# Mutating a nanobody against a MarR family regulator

The target is a MarR family transcriptional regulator from Eubacteriales.

Target sequence, possibly one domain of the protein: MTTDAVYFTINLKRGLPMDRNLEVLNHLIVDTFNEILKVEEQSLRLVAGSAITVNEVHTLDAIGQGELLTISELASEMMVTVSTMTIAVNRLEKKGLVERERAGHDKRVVRVRLTDRGRSLAYVHRRFHRRMVKAVAERLTAEEIKILTQSMENLKAFFHAENKSNAKNIVQDE

Starting nanobody binder, numbered sequentially along the chain: EVQLVESGGGVVQPGGSLRLSCVASRISIKLNLWAWYRQTPGNQRDWLATILFHSATFYADSVKGRFTVSRDNAKNTVYLQMNSLRPEDTALYYCRDILDDYWGQGTLVTVSS

Modelled complex:
Amino acid sequence: MTTDAVYFTINLKRGLPMDRNLEVLNHLIVDTFNEILKVEEQSLRLVAGSAITVNEVHTLDAIGQGELLTISELASEMMVTVSTMTIAVNRLEKKGLVERERAGHDKRVVRVRLTDRGRSLAYVHRRFHRRMVKAVAERLTAEEIKILTQSMENLKAFFHAENKSNAKNIVQDE
Amino acid sequence: EVQLVESGGGVVQPGGSLRLSCVASRISIKLNLWAWYRQTPGNQRDWLATILFHSATFYADSVKGRFTVSRDNAKNTVYLQMNSLRPEDTALYYCRDILDDYWGQGTLVTVSS
């Protein structure tokens, strides 16, 4: 179901024939993404049990990297609706991981920041990612790392552009 | 090099209490991120408790309310206070430096009726 939706979302066969190499790449992208999420989930369980999900820690990371973003700014950064981000922030606040801060001059402006507890989890998550990347890099030559980095930059640019286009179409249809 | 030494294990009756200690040597800024685990023969290590920055703590459901993790930075020591012990708490207990993945050798806790 979720895995099937991911396969359909990434499937590049719509309207175009695919050769064997592109079919392998398509499956590797989907499989690699799913494996990364599973490893992240296992890593978090070994530090915090069921206290936080992978999606929640990604939201904590986004909040911590920003300079006191509003919920609207966070929603834009994470390319989700404001309603979705509001629900996520409410859950994190109930868990004591984030808190809201009202602007002094305009009380309608509400910004989000990490608590000490939230910063600790975001930090552990970042350290996990650093170790994972180091372990992967140790299996590769310097040239392979260079090629992988360029390939990942290209993929990032493509998906970022796709996400911006989808968000813009939603806003314009209203 | 970081060395972690657990102590405080022993034999105790059900319902009893023990306090485990984990003394770290060669201290770094990373001493703030610690966890306790336990292992029974033939099984993988189970996570129990974590203490992070500013005394942020997390507990496994199986020990929540009975176990408390704490630290004393002056003694460079992490503690696991275990109360209301049960026979199923019998295991080898380990502490871990989460950031650099260092482990101690373990201390044995036996809860016998």
């Amino acid at each position: 179901m979720t895995t099937d939706a991911v396969y359909f979302t990434i499937n590049l066969k719509r309207g175009l024939p695919m050769d064997r190499n592109l079919e392998v790449l398509n499956h590797l992208i989907v499989d690699t993404f799913n494996e990364i999420l599973k490893v992240e989930e296992q890593s978090l369980r070994l530090v915090a049990g069921s206290a936080i999900t992978v999606n929640e820690v990604h939201t904590l990371d986004a909040i911590g990297q920003g300079e006191l973003l509003t919920i609207s700014e966070l929603a834009s950064e994470m390319m989700v609706t404001v309603s979705t981000m509001t629900i996520a922030v409410n859950r994190l606040e109930k868990k004591g991981l984030v808190e809201r801060e009202r602007a002094g001059h305009d009380k309608r402006v509400v910004r989000v920041r990490l608590t000490d507890r939230g910063r600790s989890l975001a930090y552990v998550h970042r350290r996990f990612h650093r170790r994972m990347v180091k372990a992967v890099a140790e299996r590769l030559t310097a040239e392979e790392i260079k090629i992988l980095t360029q390939s990942m930059e290209n993929l990032k640019a493509f998906f970022h552009a796709e996400n911006k286009s989808n968000a813009k179409n939603i806003v314009q249809d209203e | 090099e970081v060395q972690l030494v657990e102590s405080g294990g022993g034999v105790v009756q059900p319902g009893g209490s023990l306090r485990l200690s984990c003394v770290a040597s060669r201290i770094s800024i990373k001493l703030n991120l610690w966890a306790w685990y336990r292992q029974t023969p033939g099984n993988q290590r189970d996570w129990l408790a974590t203490i992070l920055f500013h005394s942020a703590t997390f507990y496994a459901d199986s020990v929540k309310g009975r176990f408390t993790v704490s630290r004393d930075n002056a003694k460079n020591t992490v503690y696991l206070q275990m109360n209301s012990l049960r026979p199923e708490d019998t295991a080898l207990y380990y502490c871990r430096d989460i950031l650099d993945d260092y482990w101690g050798q373990g201390t044995l806790v036996t809860v016998s009726s």

Every structure and binding outcome here is a computed prediction, not a measurement.

## Round 1: Phe53 to Ile

Does the binder hold the target more tightly with Phe53 to Ile, in CDR2?

Prediction: No, binding is much weaker. Phe53 rests against the target's Ser120 and Tyr123, while Ile reaches only Tyr123. That modest change does not explain so large a drop. The starting sequence remains the working design.

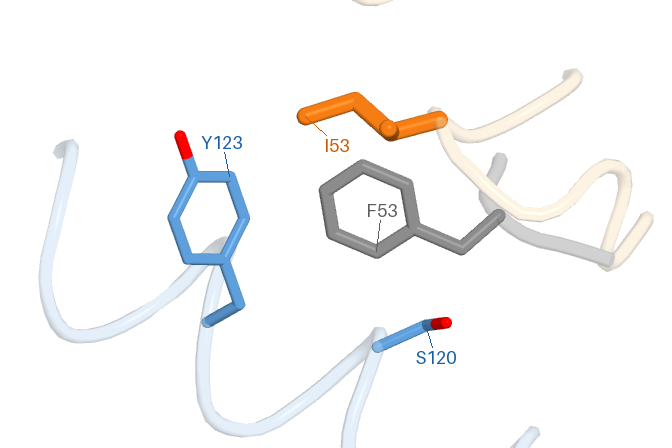
Phe53 to Ile beside Ser120 and Tyr123, with the old side chain gray, the new one orange and target residues blue. Throughout, dashed lines are the polar contacts of just the one model drawn; only those that persist from model to model count as bonds in the text.

## Round 2: Phe58 to Ile and Arg96 to Leu

Do Phe58 to Ile, in CDR2, and Arg96 to Leu, in CDR3, make a stronger or a weaker binder?

Prediction: A weaker one. Phe58 covers the target's Ala48, Ala51, Arg117 and Leu121; Ile gives up Ala51 and Leu121 and picks up Val47. Leu96 removes a positive charge near the target's Arg131 but only grazes Leu46. The binder's Trp47 rearranges its contacts, and its Phe53 and His54 lose the target's Ser120 and Asp116. Neither mutation can be blamed alone, and both are dropped.

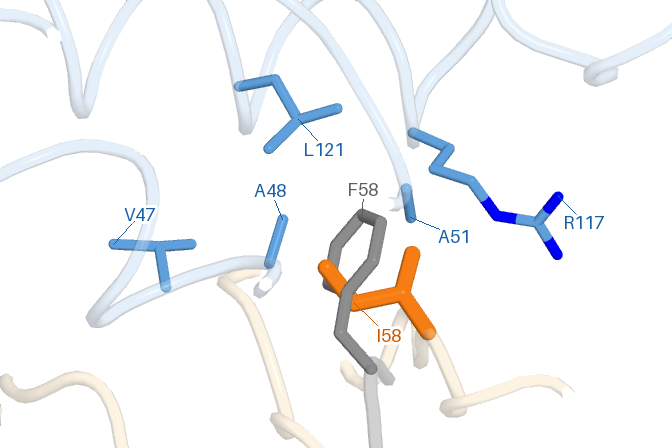
Phe58 to Ile with the target's Val47, Ala48, Ala51, Arg117 and Leu121.

## Round 3: Leu52 to Gln and Leu99 to Pro

If the binder carried Leu52 to Gln and Leu99 to Pro, would binding strengthen?

Prediction: No, it would weaken sharply, with no reliable placement on the target. In CDR2, Leu52 lies against the target's Ser120. In CDR3, Leu99 touches Tyr123 and Arg127 and makes backbone hydrogen bonds to Arg127 and Arg131. Proline could distort that backbone, or polar glutamine could spoil the packing. Neither is kept.

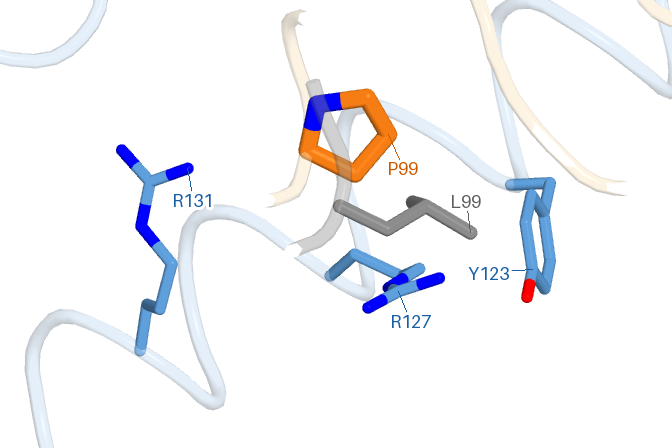
Leu99 to Pro with the target's Tyr123, Arg127 and Arg131.

## Round 4: Thr50 to Phe

Would Thr50 to Phe, in CDR2, compromise the binder's hold?

Prediction: Yes, severely, leaving no dependable model of the complex. Thr50 nestles against the target's Val47 and hydrogen-bonds to its backbone. Phenylalanine has no hydroxyl for that bond and may be too bulky. Thr50 stays.

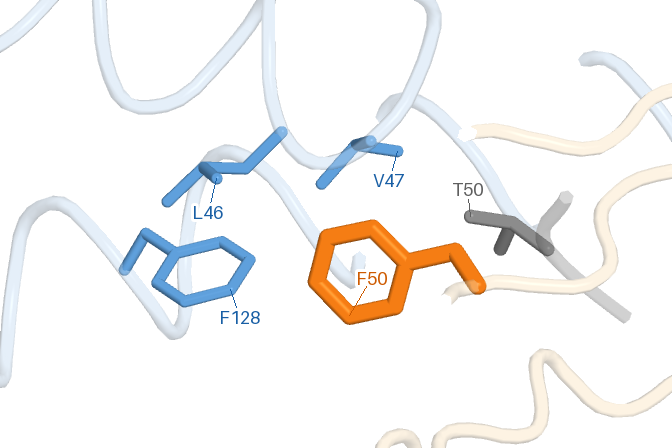
Thr50 to Phe with the target's Leu46, Val47 and Phe128.

## Round 5: Leu33 to Arg and Phe53 to Leu

Does a variant with Leu33 to Arg, in CDR1, and Phe53 to Leu bind more tightly than the working design?

Prediction: No, it binds far more weakly, and its position is uncertain. Leu33 only brushes the target's Tyr123, which Phe53 also contacts. A long, charged arginine may fit poorly here, though this round cannot separate the mutations. Both are discarded.

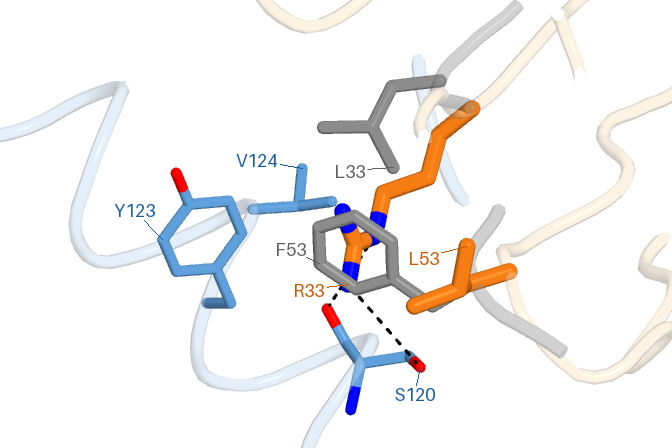
Leu33 to Arg and Phe53 to Leu with the target's Ser120, Tyr123 and Val124.

## Round 6: Thr50 to Asp

Which better describes the Thr50 to Asp variant: stronger or weaker?

Prediction: Much weaker, with no trustworthy binding arrangement. Aspartate is near threonine in size, but brings a charge beside the target's greasy Val47 and normally cannot donate a hydrogen bond. Together with round 4, this suggests a need for threonine's small, neutral, hydroxyl-bearing side chain, which is retained.

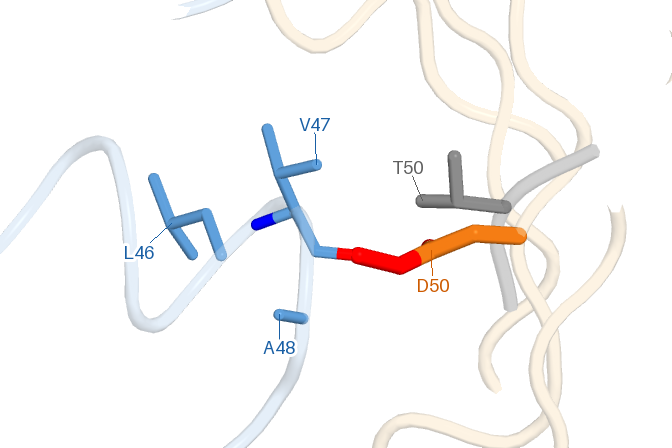
Thr50 to Asp with the target's Leu46, Val47 and Ala48.

## Round 7: Phe53 to Leu

If the binder carried only Phe53 to Leu, would binding get stronger?

Prediction: No, it would stay about the same. Leu53 keeps the contact with the target's Tyr123 and trades packing against Ser120 for a backbone hydrogen bond. The binder's Leu99 loses Tyr123, and its Asp100 loses a salt bridge to Arg127. Phe53 stays, but its ring appears dispensable, which points to Arg33 as the likely problem in round 5.

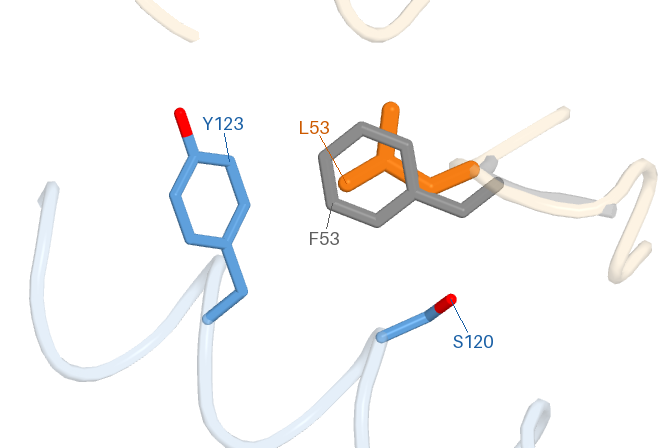
Phe53 to Leu with the target's Ser120 and Tyr123.

## Round 8: Leu33 to Arg and Phe53 to Glu

Would Leu33 to Arg with Phe53 to Glu loosen the binder's grip?

Prediction: Yes, greatly, and no convincing complex forms. Both mutations put charges where hydrophobic side chains meet the target's Tyr123. Arg33 is already suspect, so this says little about Glu53 itself. Neither carries forward.

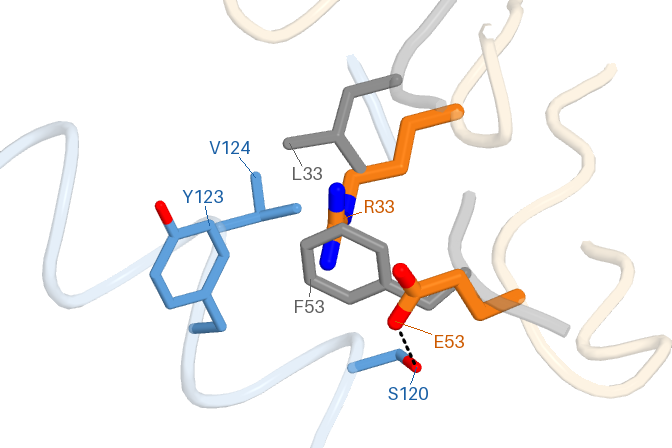
Leu33 to Arg and Phe53 to Glu with the target's Ser120, Tyr123 and Val124.

## Round 9: Lys30 to Met and Ala56 to Ser

Is binding tighter with Lys30 to Met, in CDR1, and Ala56 to Ser, in CDR2?

Prediction: No, it is weaker. Neither Lys30 nor Met30 makes lasting contact with the target. Ser56 replaces alanine's packing against the target's Arg117 with a hydrogen bond, and the binder's Trp47 gains one to the target's Val47 backbone. These contacts do not explain the decline. The working design is unchanged.

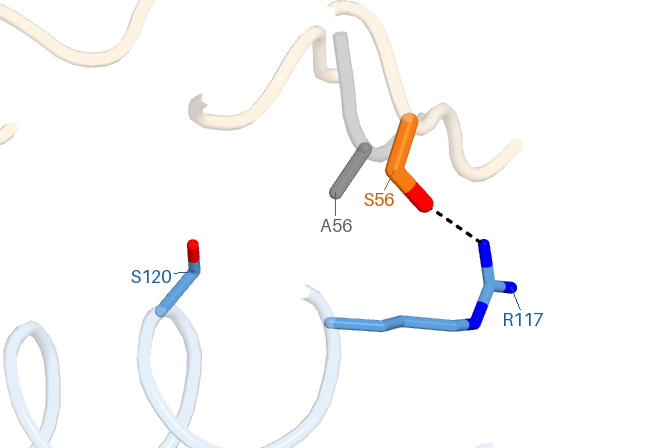
Ala56 to Ser with the target's Arg117 and Ser120.

## Round 10: Ile98 to Arg and Asp100 to Ala

Do Ile98 to Arg and Asp100 to Ala, both in CDR3, strengthen or weaken binding?

Prediction: They weaken it greatly, leaving the binder's placement unresolved. Ile98 sits against the target's Val47, with a backbone hydrogen bond to Arg131, and Asp100 pairs with Arg127. Adding a positive charge and removing a negative one probably suits this arginine-rich surface poorly. Both are dropped.

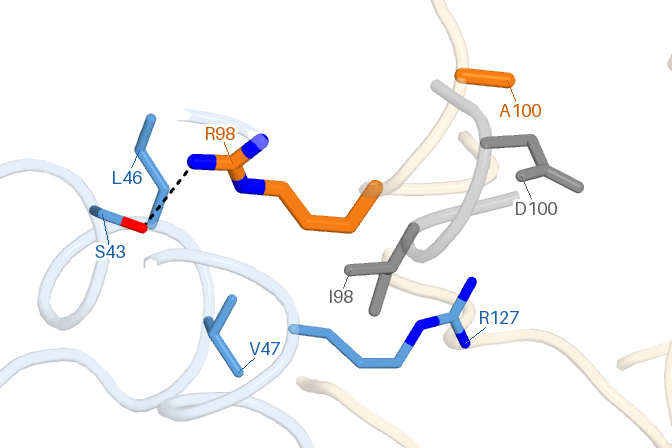
Ile98 to Arg and Asp100 to Ala with the target's Ser43, Leu46, Val47 and Arg127.

## Round 11: Phe53 to Leu and Leu99 to Asn

Would binding get stronger if the binder carried Phe53 to Leu and Leu99 to Asn?

Prediction: No, it would weaken instead. Asn99 keeps the backbone bonds to the target's Arg127 and Arg131 and hydrogen-bonds to Tyr123, but loses leucine's packing against Tyr123 and Arg127. Leu53 makes a backbone bond to Ser120 and also lets go of Tyr123. Since Leu53 alone changes little, Asn99 is the likelier cause, perhaps through lost hydrophobic contact. Neither is adopted.

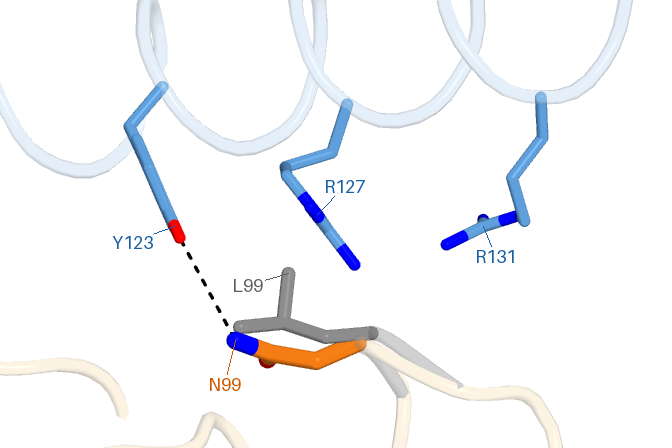
Leu99 to Asn with the target's Tyr123, Arg127 and Arg131.

## Round 12: His54 to Lys and Ala56 to Asp

Would His54 to Lys and Ala56 to Asp, both in CDR2, compromise the hold?

Prediction: Unlikely; the hold tightens. His54 and Ala56 simply lean on the target's Asp116 and Arg117. Lys54 keeps its contact and adds a salt bridge to Asp116, while Asp56 forms one with Arg117. The binder's Trp47 also gains a hydrogen bond to the target's Val47 backbone, and its Leu99 reaches Val124. Matching neighboring target charges with their opposites plausibly explains the gain. Both mutations enter the working design.

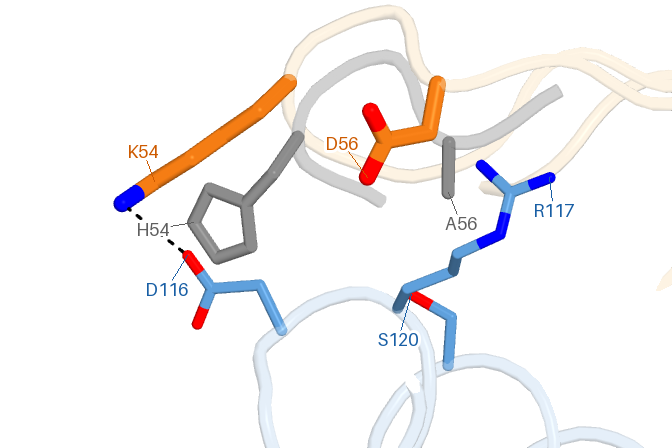
His54 to Lys and Ala56 to Asp with the target's Asp116, Arg117 and Ser120.

## Round 13: Leu33 to Ile and Ile98 to Val

Do Leu33 to Ile and Ile98 to Val make the updated working design bind more tightly?

Prediction: Yes, they do. Leu33 now touches the target's Ser120, and Ile33 extends that contact to Val124. Val98, though smaller, preserves isoleucine's contacts with Val47 and Val124 and its backbone bond to Arg131. A closer hydrophobic fit around Val124 may be responsible, but neither mutation is tested alone. Both carry forward.

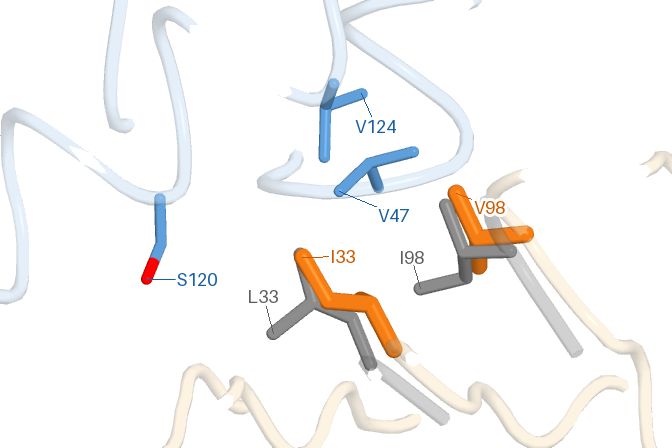
Ile98 to Val and Leu33 to Ile with the target's Val47, Ser120 and Val124.

## Round 14: Phe58 to Leu

Is the Phe58 to Leu variant a stronger binder than the working design, or a weaker one?

Prediction: A stronger one. Leu58 keeps the target's Ala48 and Arg117 but gives up Ala51 and Leu121, and the binder's Leu52 loses a contact with Arg117. The contacts shrink, so they do not account for the improvement. Leu58 joins the working design.

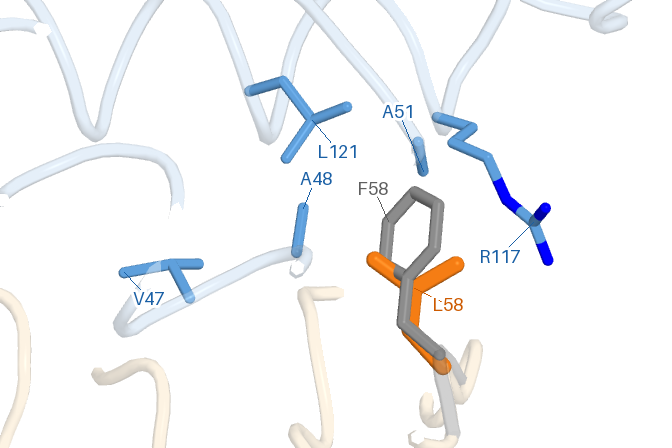
Phe58 to Leu with the target's Val47, Ala48, Ala51, Arg117 and Leu121.

## Round 15: Leu58 to Glu and Asp100 to Gln

If the binder carried Leu58 to Glu and Asp100 to Gln, would binding strengthen?

Prediction: No, it would weaken drastically, with no settled position on the target. Glu58 puts a charge where leucine meets the target's Ala48 and Arg117, and neutral Gln100 cannot keep the salt bridge to Arg127. Either could contribute, although losing that bridge costs little overall in round 7. Both are discarded.

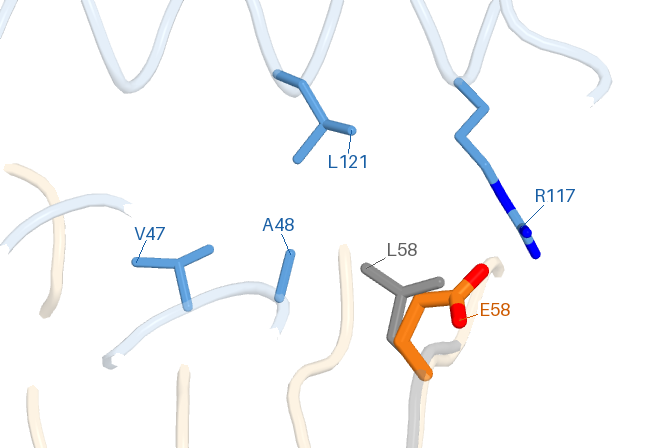
Leu58 to Glu, laid onto the earlier design's pose, with the target's Val47, Ala48, Arg117 and Leu121.

## Round 16: Lys54 to Asn

Would Lys54 to Asn compromise the binder's hold?

Prediction: Yes, the hold loosens. Shorter, uncharged asparagine hardly reaches the target's Asp116, giving up lysine's packing and salt bridge. The binder's Leu58 also slips off Arg117. This suggests that lysine's reach and charge matter, and Lys54 stays.

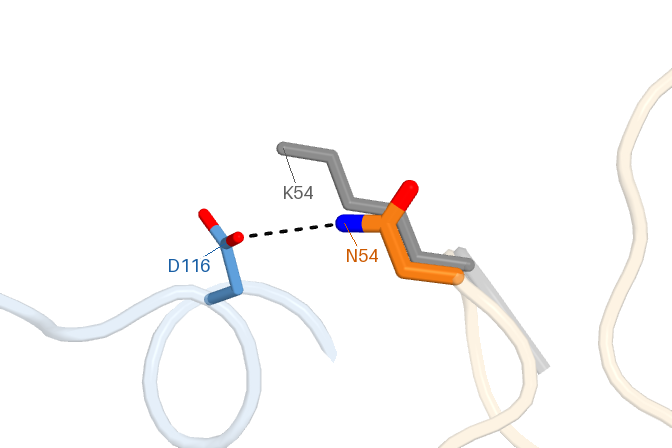
Lys54 to Asn with the target's Asp116.

## Round 17: Leu58 to Met

Does the Leu58 to Met variant bind more tightly?

Prediction: No, binding is essentially unchanged. Methionine meets the target's Ala48 and Arg117 just as leucine does, so these similarly sized hydrophobic residues seem interchangeable here. Leu58 is retained.

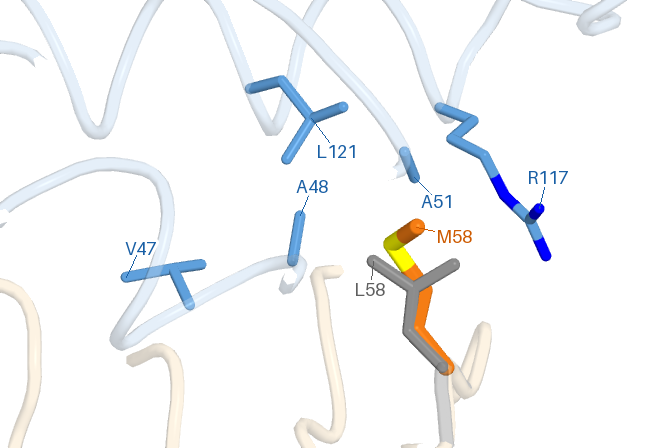
Leu58 to Met with the target's Val47, Ala48, Ala51, Arg117 and Leu121.

## Round 18: Phe53 to Val and Leu99 to Ile

Do Phe53 to Val and Leu99 to Ile give a stronger binder or a weaker one?

Prediction: Neither; it binds about equally. Ile99 preserves leucine's contacts with the target's Tyr123, Val124 and Arg127 and its backbone bond to Arg131. Val53 loses Tyr123 and only skims Ser120. The contacts do not explain why valine is tolerated in this variant when isoleucine at position 53 is so costly in round 1. Neither mutation is kept.

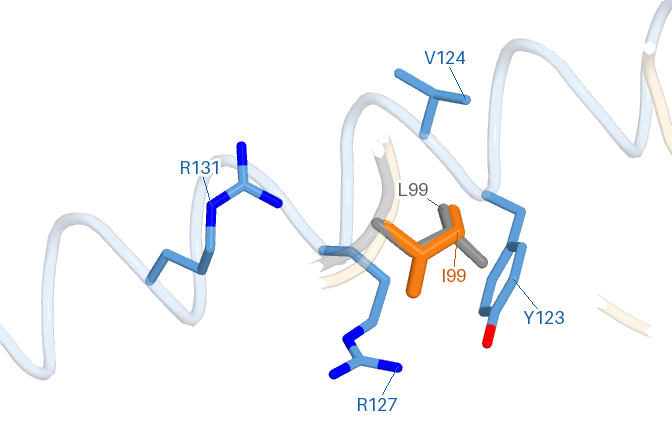
Leu99 to Ile with the target's Tyr123, Val124, Arg127 and Arg131.

## The final design

The best design overall comes from round 14 and carries Leu33 to Ile, His54 to Lys, Ala56 to Asp, Phe58 to Leu and Ile98 to Val. It is predicted to bind much more strongly than the starting nanobody, through a confidently modelled interface.

Final sequence: EVQLVESGGGVVQPGGSLRLSCVASRISIKLNIWAWYRQTPGNQRDWLATILFKSDTLYADSVKGRFTVSRDNAKNTVYLQMNSLRPEDTALYYCRDVLDDYWGQGTLVTVSS

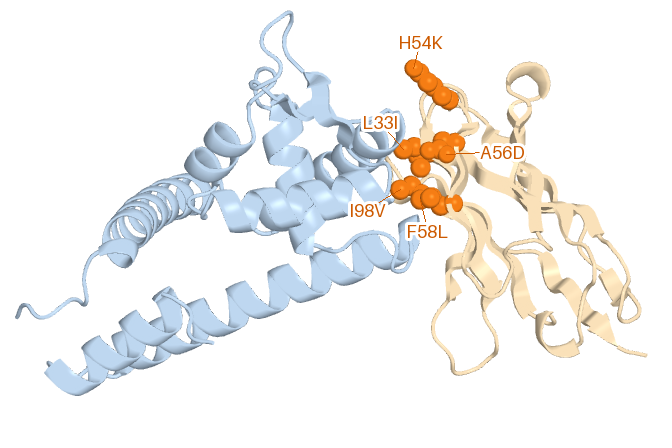
The whole final complex, with the target pale blue, the binder pale orange and side chains that differ from the start as orange spheres.

## What this target wants from a binder

The modelled site spans the target's Arg45 to Gly49 and a helical surface from Asp116 to Arg131. At the first stretch, the predictions favor Thr50 in the binder, alongside the unmutated framework residues Tyr37 and Trp47, all combining packing with hydrogen bonds to the target's backbone.

They favor opposite charges at the second: the binder's Lys54 facing Asp116, Asp56 facing Arg117 and, less certainly, Asp100 facing Arg127. Hydrophobic binder residues fill in the rest: Ile33 and Val98 at the target's Val124, Leu or Met at 58 over Ala48, and Leu or Ile at 99 along Tyr123 and Arg127. The backbone at 98 and 99 bonds to Arg131. Position 53 accepts Phe or Leu, but similar side chains there behave unevenly.

The predictions argue against Phe or Asp at 50, Ile at 53, Asn at 54, and probably Arg at 33 and Asn at 99. Gln52, Glu58, Arg98, Pro99 and a neutral residue at 100 warrant caution, though each appears only alongside another mutation.